Mutating a minibinder against a putative dehydratase

The starting design is a 91-residue minibinder that lays two helices against its target, a putative pterin-4-alpha-carbinolamine dehydratase from Chlorobiales. All structures and binding outcomes here are computed, and none has been measured.

Target sequence: MKTPLLSDSEIQQQLASLNGWTINGTVLEKKFSFVYKQGEPSPFMRGLFLVERIASLAEAADHHPDITLTYPAVTVQLTTHDSGGLTEKDFALAKRIDLIG

Starting binder sequence: FIEKVIKAFEEFAKRESEIDRRVVENSENKEGEMYQFANLFLHILIQYARLLAEKALKEGKDEKEVEELLEYLKKRAKELAEEFLEEAKKQ

The two are predicted to dock like this:
């Protein structure tokens, strides 16, 4: 059974409660940027720690984003493939990811 | 150098634990997630301890002193993860 797609109005309402997420086609996306700071792990390592936390949340939700780790950034992309677009699963996970940072 | 490294480690651990505590406190499965995030917190601290040790070696610090520091930080990471878990159980 497929999770229902959200309407355009539901998407905009959910997006308003998130921090820094944008919609690109059928994908909910956020980019986390890191700059070098003396006395802290490198941007790449801080990004890795973020990815590991996101992975833990994704596994618990059984809903997995595409994650891209580069030296200065982590990009997280959410969609519900089986439904062909954005569902409550995407926004629920994004909301939890916002707790990380 | 040892005192500076320990201070950096402790400050990092404090900031990281605040993230993990926030996630667990807002979880619908607090018991399951407190163990998951305690283990993740431990893993992150051990990785940082190794990075600090490798940096010290690259800076020419004494290998035996760096080894002893790394073992201390690993033990400290375990203590901090246990403290995190005990605090989460009081919820």
């Amino acid at each position: 059974m497929k999770t229902p797609l959200l309407s355009d109005s539901e998407i905009q309402q959910q997006l308003a409660s998130l921090n820094g997420w944008t919609i690109n086609g059928t994908v909910l996306e956020k980019k986390f940027s890191f700059v070098y700071k003396q006395g802290e792990p490198s941007p790449f390592m801080r990004g890795l720690f973020l990815v590991e936390r996101i992975a833990s949340l994704a596994e618990a939700a059984d809903h997995h984003p595409d994650i891209t780790l580069t030296y200065p950034a982590v990009t997280v992309q959410l969609t519900t493939h089986d439904s062909g677009g954005l569902t409550e699963k995407d926004f629920a996970l994004a909301k939890r990811i916002d707790l990380i940072g | 150098f040892i005192e500076k490294v320990i201070k950096a480690f402790e400050e990092f651990a404090k900031r990281e634990s605040e993230i993990d505590r926030r996630v667990v406190e807002n979880s619908e499965n607090k018991e399951g997630e407190m163990y998951q995030f305690a283990n993740l917190f431990l893993h992150i601290l051990i990785q940082y301890a190794r990075l600090l040790a490798e940096k010290a070696l690259k800076e020419g610090k004494d290998e035996k002193e760096v080894e002893e520091l790394l073992e201390y930080l690993k033990k400290r990471a375990k203590e901090l993860a246990e403290e995190f878990l005990e605090e989460a159980k009081k919820q």

On the binder's first helix, Glu16 and Asp20 form salt bridges with target Arg53, while Arg22 hydrogen bonds to the backbone of target Leu99. The second helix rests against target Met45, Phe49, Glu52 and Leu57, and its Glu33 pairs with target Arg96. Each trial mutates the best design so far and is compared with it. Mutations carry forward only when the result ranks better.

Q: What happens on changing the binder's glutamate 16 to tryptophan and arginine 22 to lysine?

A: The design ranks far worse. Trp16 lies against target Arg53 but cannot form the salt bridge, and the shorter Lys22 loses the hydrogen bond to target Leu99. Either loss could be responsible.

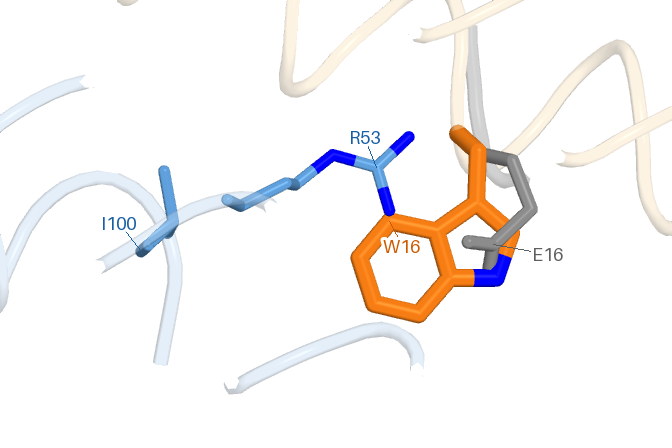
Glutamate 16 to tryptophan, with the old side chain gray, the new one orange, and target Arg53 and Ile100 blue. Throughout, dashed lines are the polar contacts of just the one model drawn; the description keeps to bonds found in a majority of the models.

Q: What about isoleucine 19 to leucine with arginine 22 to tyrosine?

A: This pair also ranks far worse. Leu19 still meets target Arg53 and Ile100, whereas Tyr22 touches target Leu99 without bonding to its backbone. That missing bond is a plausible cause, though neither mutation is tested alone.

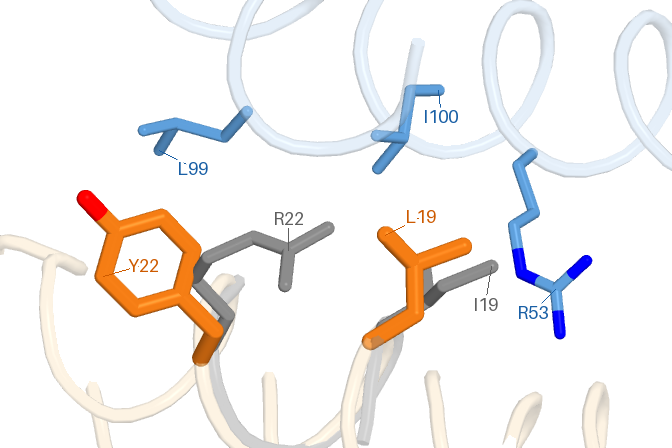
Isoleucine 19 to leucine and arginine 22 to tyrosine, beside target Arg53, Leu99 and Ile100.

Q: How does glutamate 16 to isoleucine fare with valine 23 to lysine?

A: It ranks far worse. The binder cannot be placed reliably, so its new contacts are unknown. Removing an acid and adding a positive charge near target Arg53 and Arg96 may be electrostatically unfavorable.

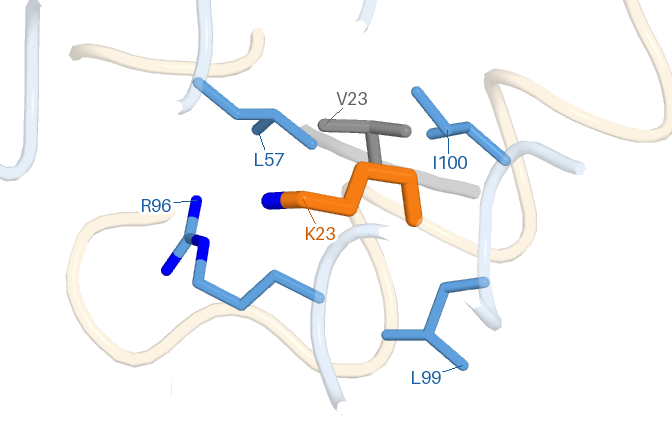
Valine 23 to lysine, near target Leu57, Arg96, Leu99 and Ile100.

Q: What comes of glutamate 16 to leucine plus isoleucine 44 to valine?

A: The result ranks worse. Leu16 offers target Arg53 only nonpolar contact in place of a salt bridge. On the second helix, the smaller Val44 still reaches target Phe49, so the lost charge pair seems the likelier cause.

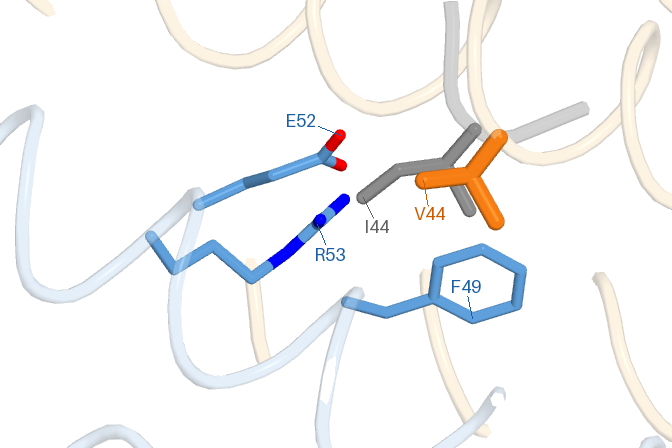
Isoleucine 44 to valine, facing target Phe49, Glu52 and Arg53.

Q: And valine 23 to glutamine with leucine 51 to serine?

A: Together they rank worse. Gln23 adds hydrogen bonds to target Arg96, and Ser51 still touches target Met45, but binder Arg22 and Phe37 lose some packing. The extra bonds may not repay the cost of taking polar side chains out of water.

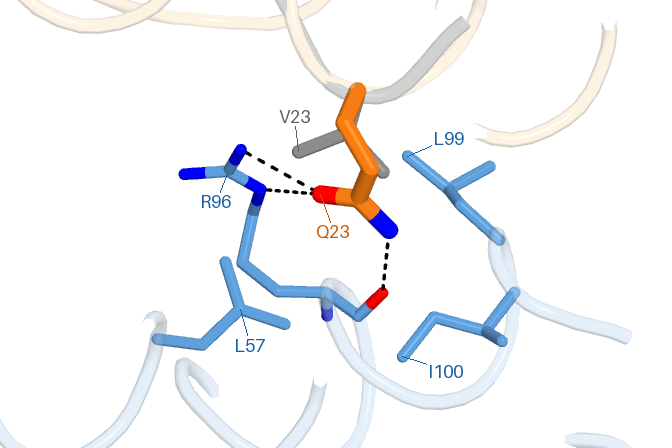
Valine 23 to glutamine, with target Leu57, Arg96, Leu99 and Ile100.

Q: What does isoleucine 44 to histidine do?

A: It ranks better, and His44 is carried forward. Like isoleucine, it sits against target Phe49, but it also reaches target Arg53 and hydrogen bonds to target Glu52. A compact ring with polar nitrogens seems to suit this spot, where an aromatic surface borders charged residues.

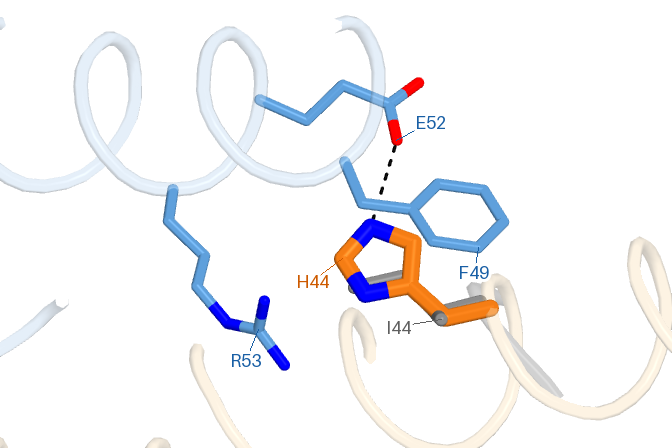
Isoleucine 44 to histidine, beside target Phe49, Glu52 and Arg53.

Q: What is the effect of aspartate 20 to tyrosine?

A: The mutant ranks far worse. Tyr20 leans on target Arg53, where aspartate forms a salt bridge. Since this is the only mutation, it is good evidence that the predicted interface depends on a negative charge here.

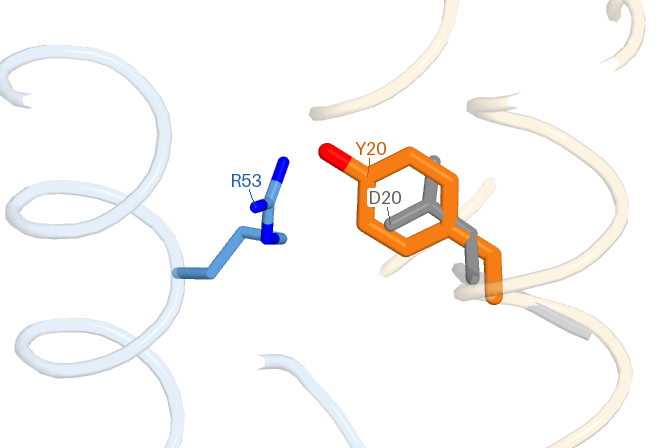
Aspartate 20 to tyrosine, next to target Arg53.

Q: How about arginine 22 to glutamate and histidine 44 to tyrosine?

A: This combination ranks far worse. Both keep their packing partners, but Glu22 cannot donate a hydrogen bond to the backbone of target Leu99, and Tyr44 makes none to target Glu52. Occupying the same places is apparently not enough.

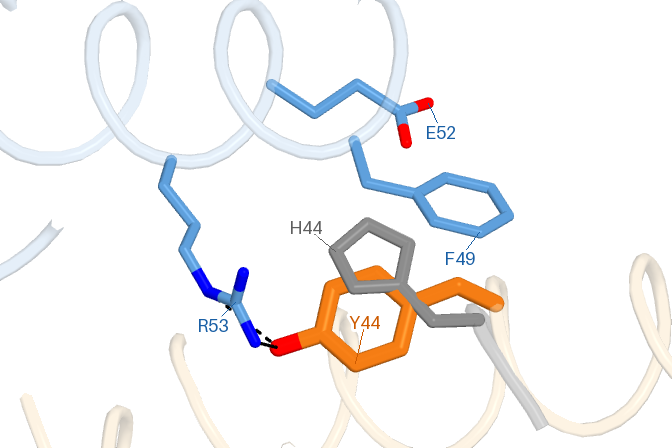
Histidine 44 to tyrosine, among target Phe49, Glu52 and Arg53.

Q: What follows from isoleucine 19 to leucine with glutamate 33 to leucine?

A: The design ranks far worse. Leu19 keeps the same neighbors, while Leu33 trades the salt bridge with target Arg96 for contact with target Leu57. Binder Val23 also loses its backbone hydrogen bond to that arginine, which may leave the charge poorly satisfied.

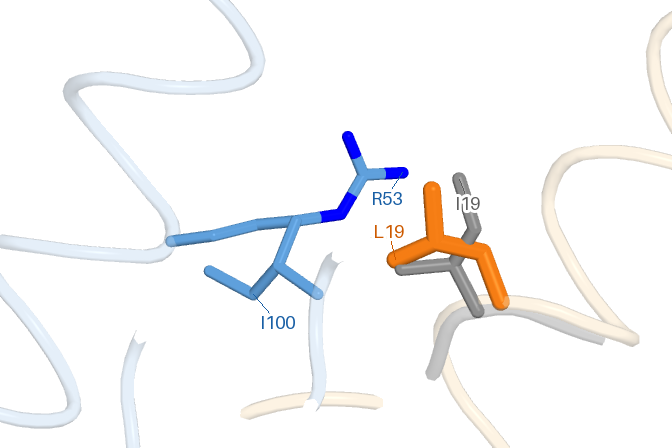
Isoleucine 19 to leucine, alongside target Arg53 and Ile100.

Q: Where does tyrosine 48 to glutamine land?

A: It ranks about the same, so tyrosine stays. Gln48 keeps contact with target Pro41 but gives up touching target Glu40 and bonding to the backbone of target Gly39. Those two loop contacts appear to add little.

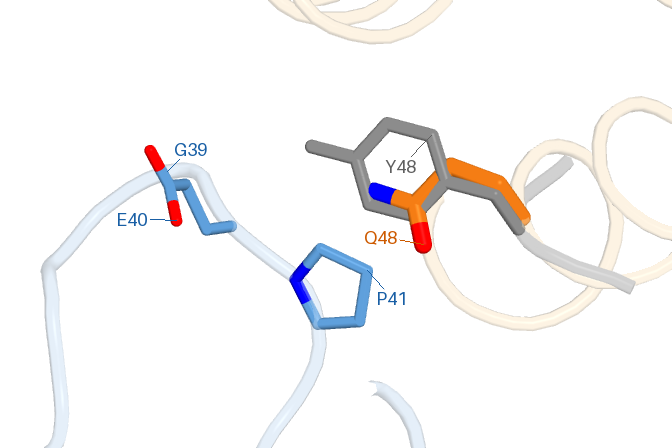
Tyrosine 48 to glutamine, by target Gly39, Glu40 and Pro41.

Q: What about alanine 8 to tryptophan with valine 23 to isoleucine?

A: The pair ranks better, and both join His44 in the best design so far. Alanine hardly reaches target Gly39, whereas the broad Trp8 ring lies against target Gln38 and Gly39. Ile23 preserves the backbone hydrogen bond to target Arg96. Covering more of the loop may explain the gain, but the two mutations cannot be credited separately.

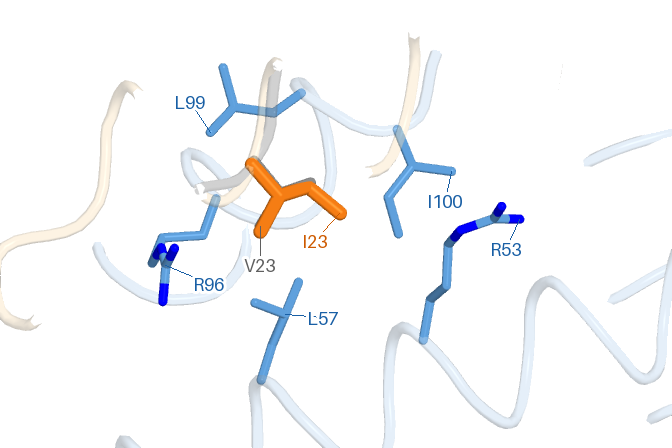
Valine 23 to isoleucine, with target Arg53, Leu57, Arg96, Leu99 and Ile100.

Q: How does glutamate 33 to arginine fare?

A: Reversing the charge ranks worse. Arg33 rests on target Ala60, and target Arg96 loses both its salt bridge and its bond to the backbone of binder Ile23. This echoes the leucine trial and suggests that an acid is preferred here.

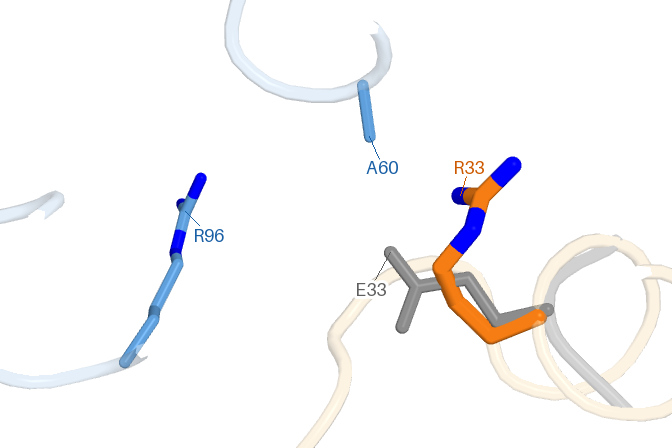
Glutamate 33 to arginine, near target Ala60 and Arg96.

Q: What happens with phenylalanine 12 to leucine and phenylalanine 37 to methionine?

A: They rank worse. Leu12 keeps target Pro41 but loses target Phe49. Met37 only grazes target Ser56, where the ring spans target Arg53, Ser56 and Leu57. One or both aromatic rings probably supply coverage that slimmer side chains cannot.

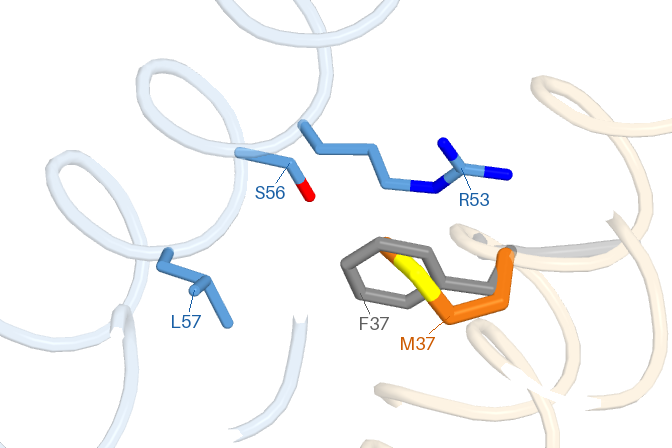
Phenylalanine 37 to methionine, beside target Arg53, Ser56 and Leu57.

Q: And histidine 43 to tyrosine with leucine 51 to valine?

A: The ranking is essentially unchanged. Binder position 43 scarcely meets target Glu52 with either ring, and Val51 maintains the contact with target Met45, so little changes at either site.

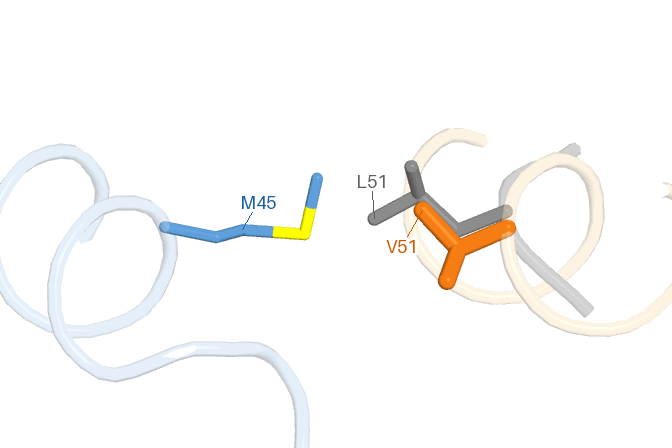
Leucine 51 to valine, next to target Met45.

Q: What does asparagine 26 to arginine do?

A: It comes out roughly level. Arg26 touches target Leu99 as asparagine does, while binder Arg22 loses its packing there. The added charge finds no partner, which may be why it brings no benefit.

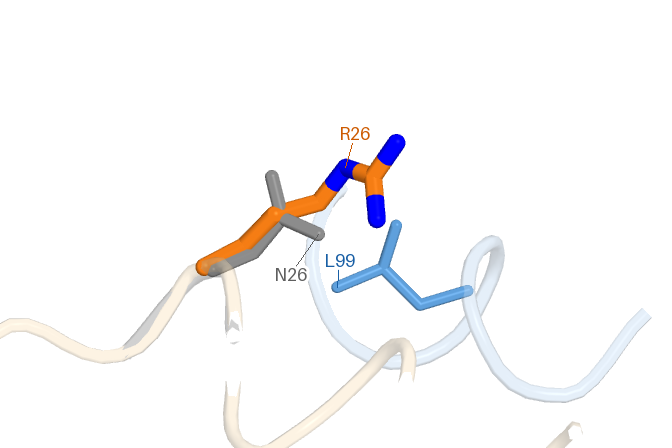
Asparagine 26 to arginine, by target Leu99.

Q: How about tyrosine 48 to arginine?

A: This too ranks about the same. Arg48 reproduces the tyrosine's hydrogen bond to the backbone of target Gly39 and its contacts with target Glu40 and Pro41. Together with the glutamine result, this points to a tolerant position.

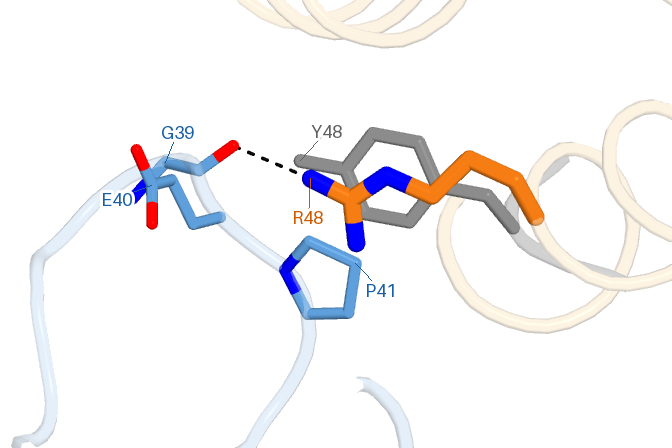
Tyrosine 48 to arginine, alongside target Gly39, Glu40 and Pro41.

Q: What comes of leucine 40 to isoleucine plus leucine 51 to glutamine?

A: There is no clear change in rank. Ile40 largely withdraws from target Glu52 and Arg53, as Gln51 does from target Met45. Binder His43 gains a hydrogen bond to that glutamate and binder His44 a contact with that arginine, perhaps compensating.

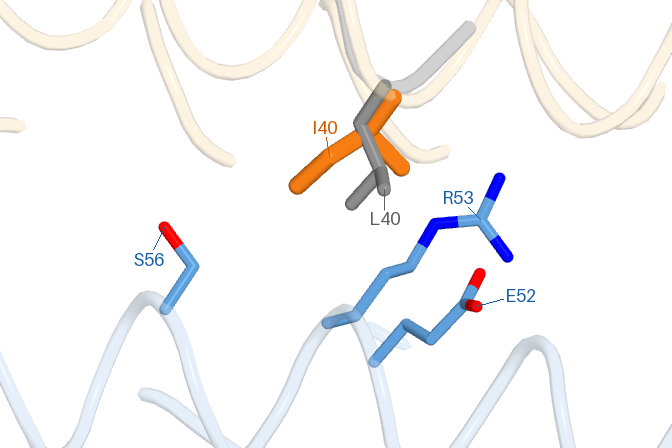
Leucine 40 to isoleucine, facing target Glu52, Arg53 and Ser56.

Q: Where does aspartate 20 to glutamate with arginine 22 to phenylalanine land?

A: It ranks far worse. Glu20 preserves the salt bridge with target Arg53, but Phe22 cannot make the arginine's hydrogen bonds, which now reach the backbone of both target Leu99 and Ile100. Their loss is the likelier explanation, although the longer acid may contribute.

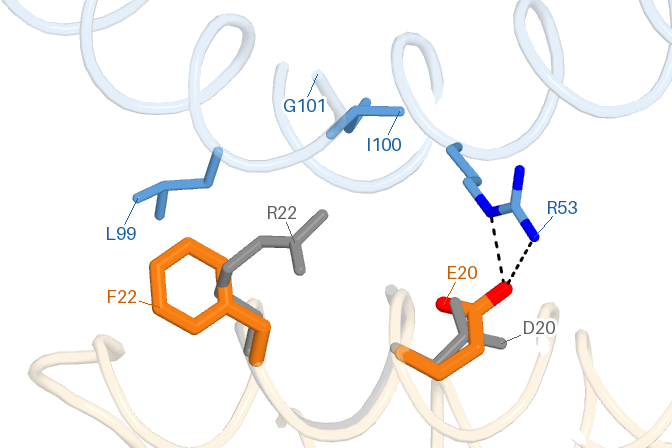
Arginine 22 to phenylalanine and aspartate 20 to glutamate, with target Arg53, Leu99, Ile100 and Gly101.

Q: What is the effect of histidine 44 to leucine?

A: Leucine ranks worse. It still touches target Phe49 but loses both the contact and the hydrogen bond with target Glu52. This supports the idea that histidine's polar ring gives it the edge over leucine and isoleucine.

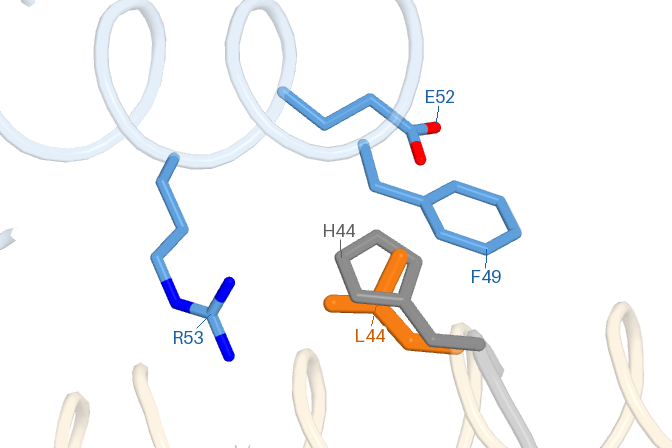
Histidine 44 to leucine, near target Phe49, Glu52 and Arg53.

The best design overall carries alanine 8 to tryptophan, valine 23 to isoleucine and isoleucine 44 to histidine. It ranks far better than the start, and its interface is predicted with confidence.

Final binder sequence: FIEKVIKWFEEFAKRESEIDRRIVENSENKEGEMYQFANLFLHHLIQYARLLAEKALKEGKDEKEVEELLEYLKKRAKELAEEFLEEAKKQ

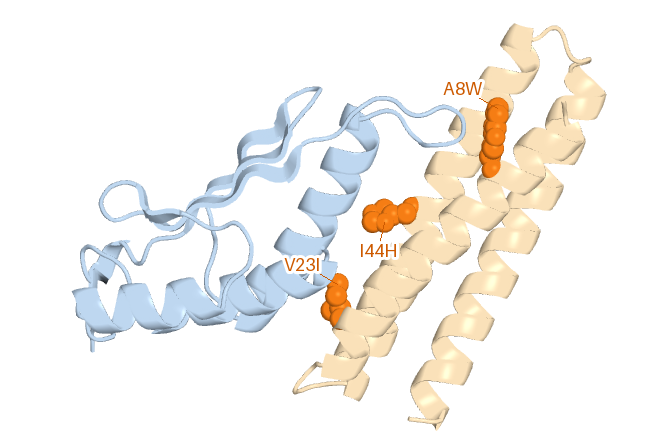
The whole final complex, with the target pale blue, the binder pale orange and side chains that differ from the start as orange spheres.

Against this target, the predictions favor acids at binder positions 16 and 20 facing target Arg53, and another at 33 facing target Arg96. They also favor arginine at 22, bonding to the backbone of target Leu99 and Ile100. Every design that replaces it ranks far worse, though each has a second mutation. At binder position 44 they prefer histidine, which can both lie against target Phe49 and bond to target Glu52.

Around these polar contacts, the predictions favor keeping binder Phe12 and Phe37 and adding Trp8 together with Ile23. Binder positions 26, 40, 43, 48 and 51 each accept some substitution without a clear gain. The main thing to avoid is giving up a salt bridge to either target arginine, or the hydrogen bonds of binder Arg22 and His44, for a side chain that merely touches the surface.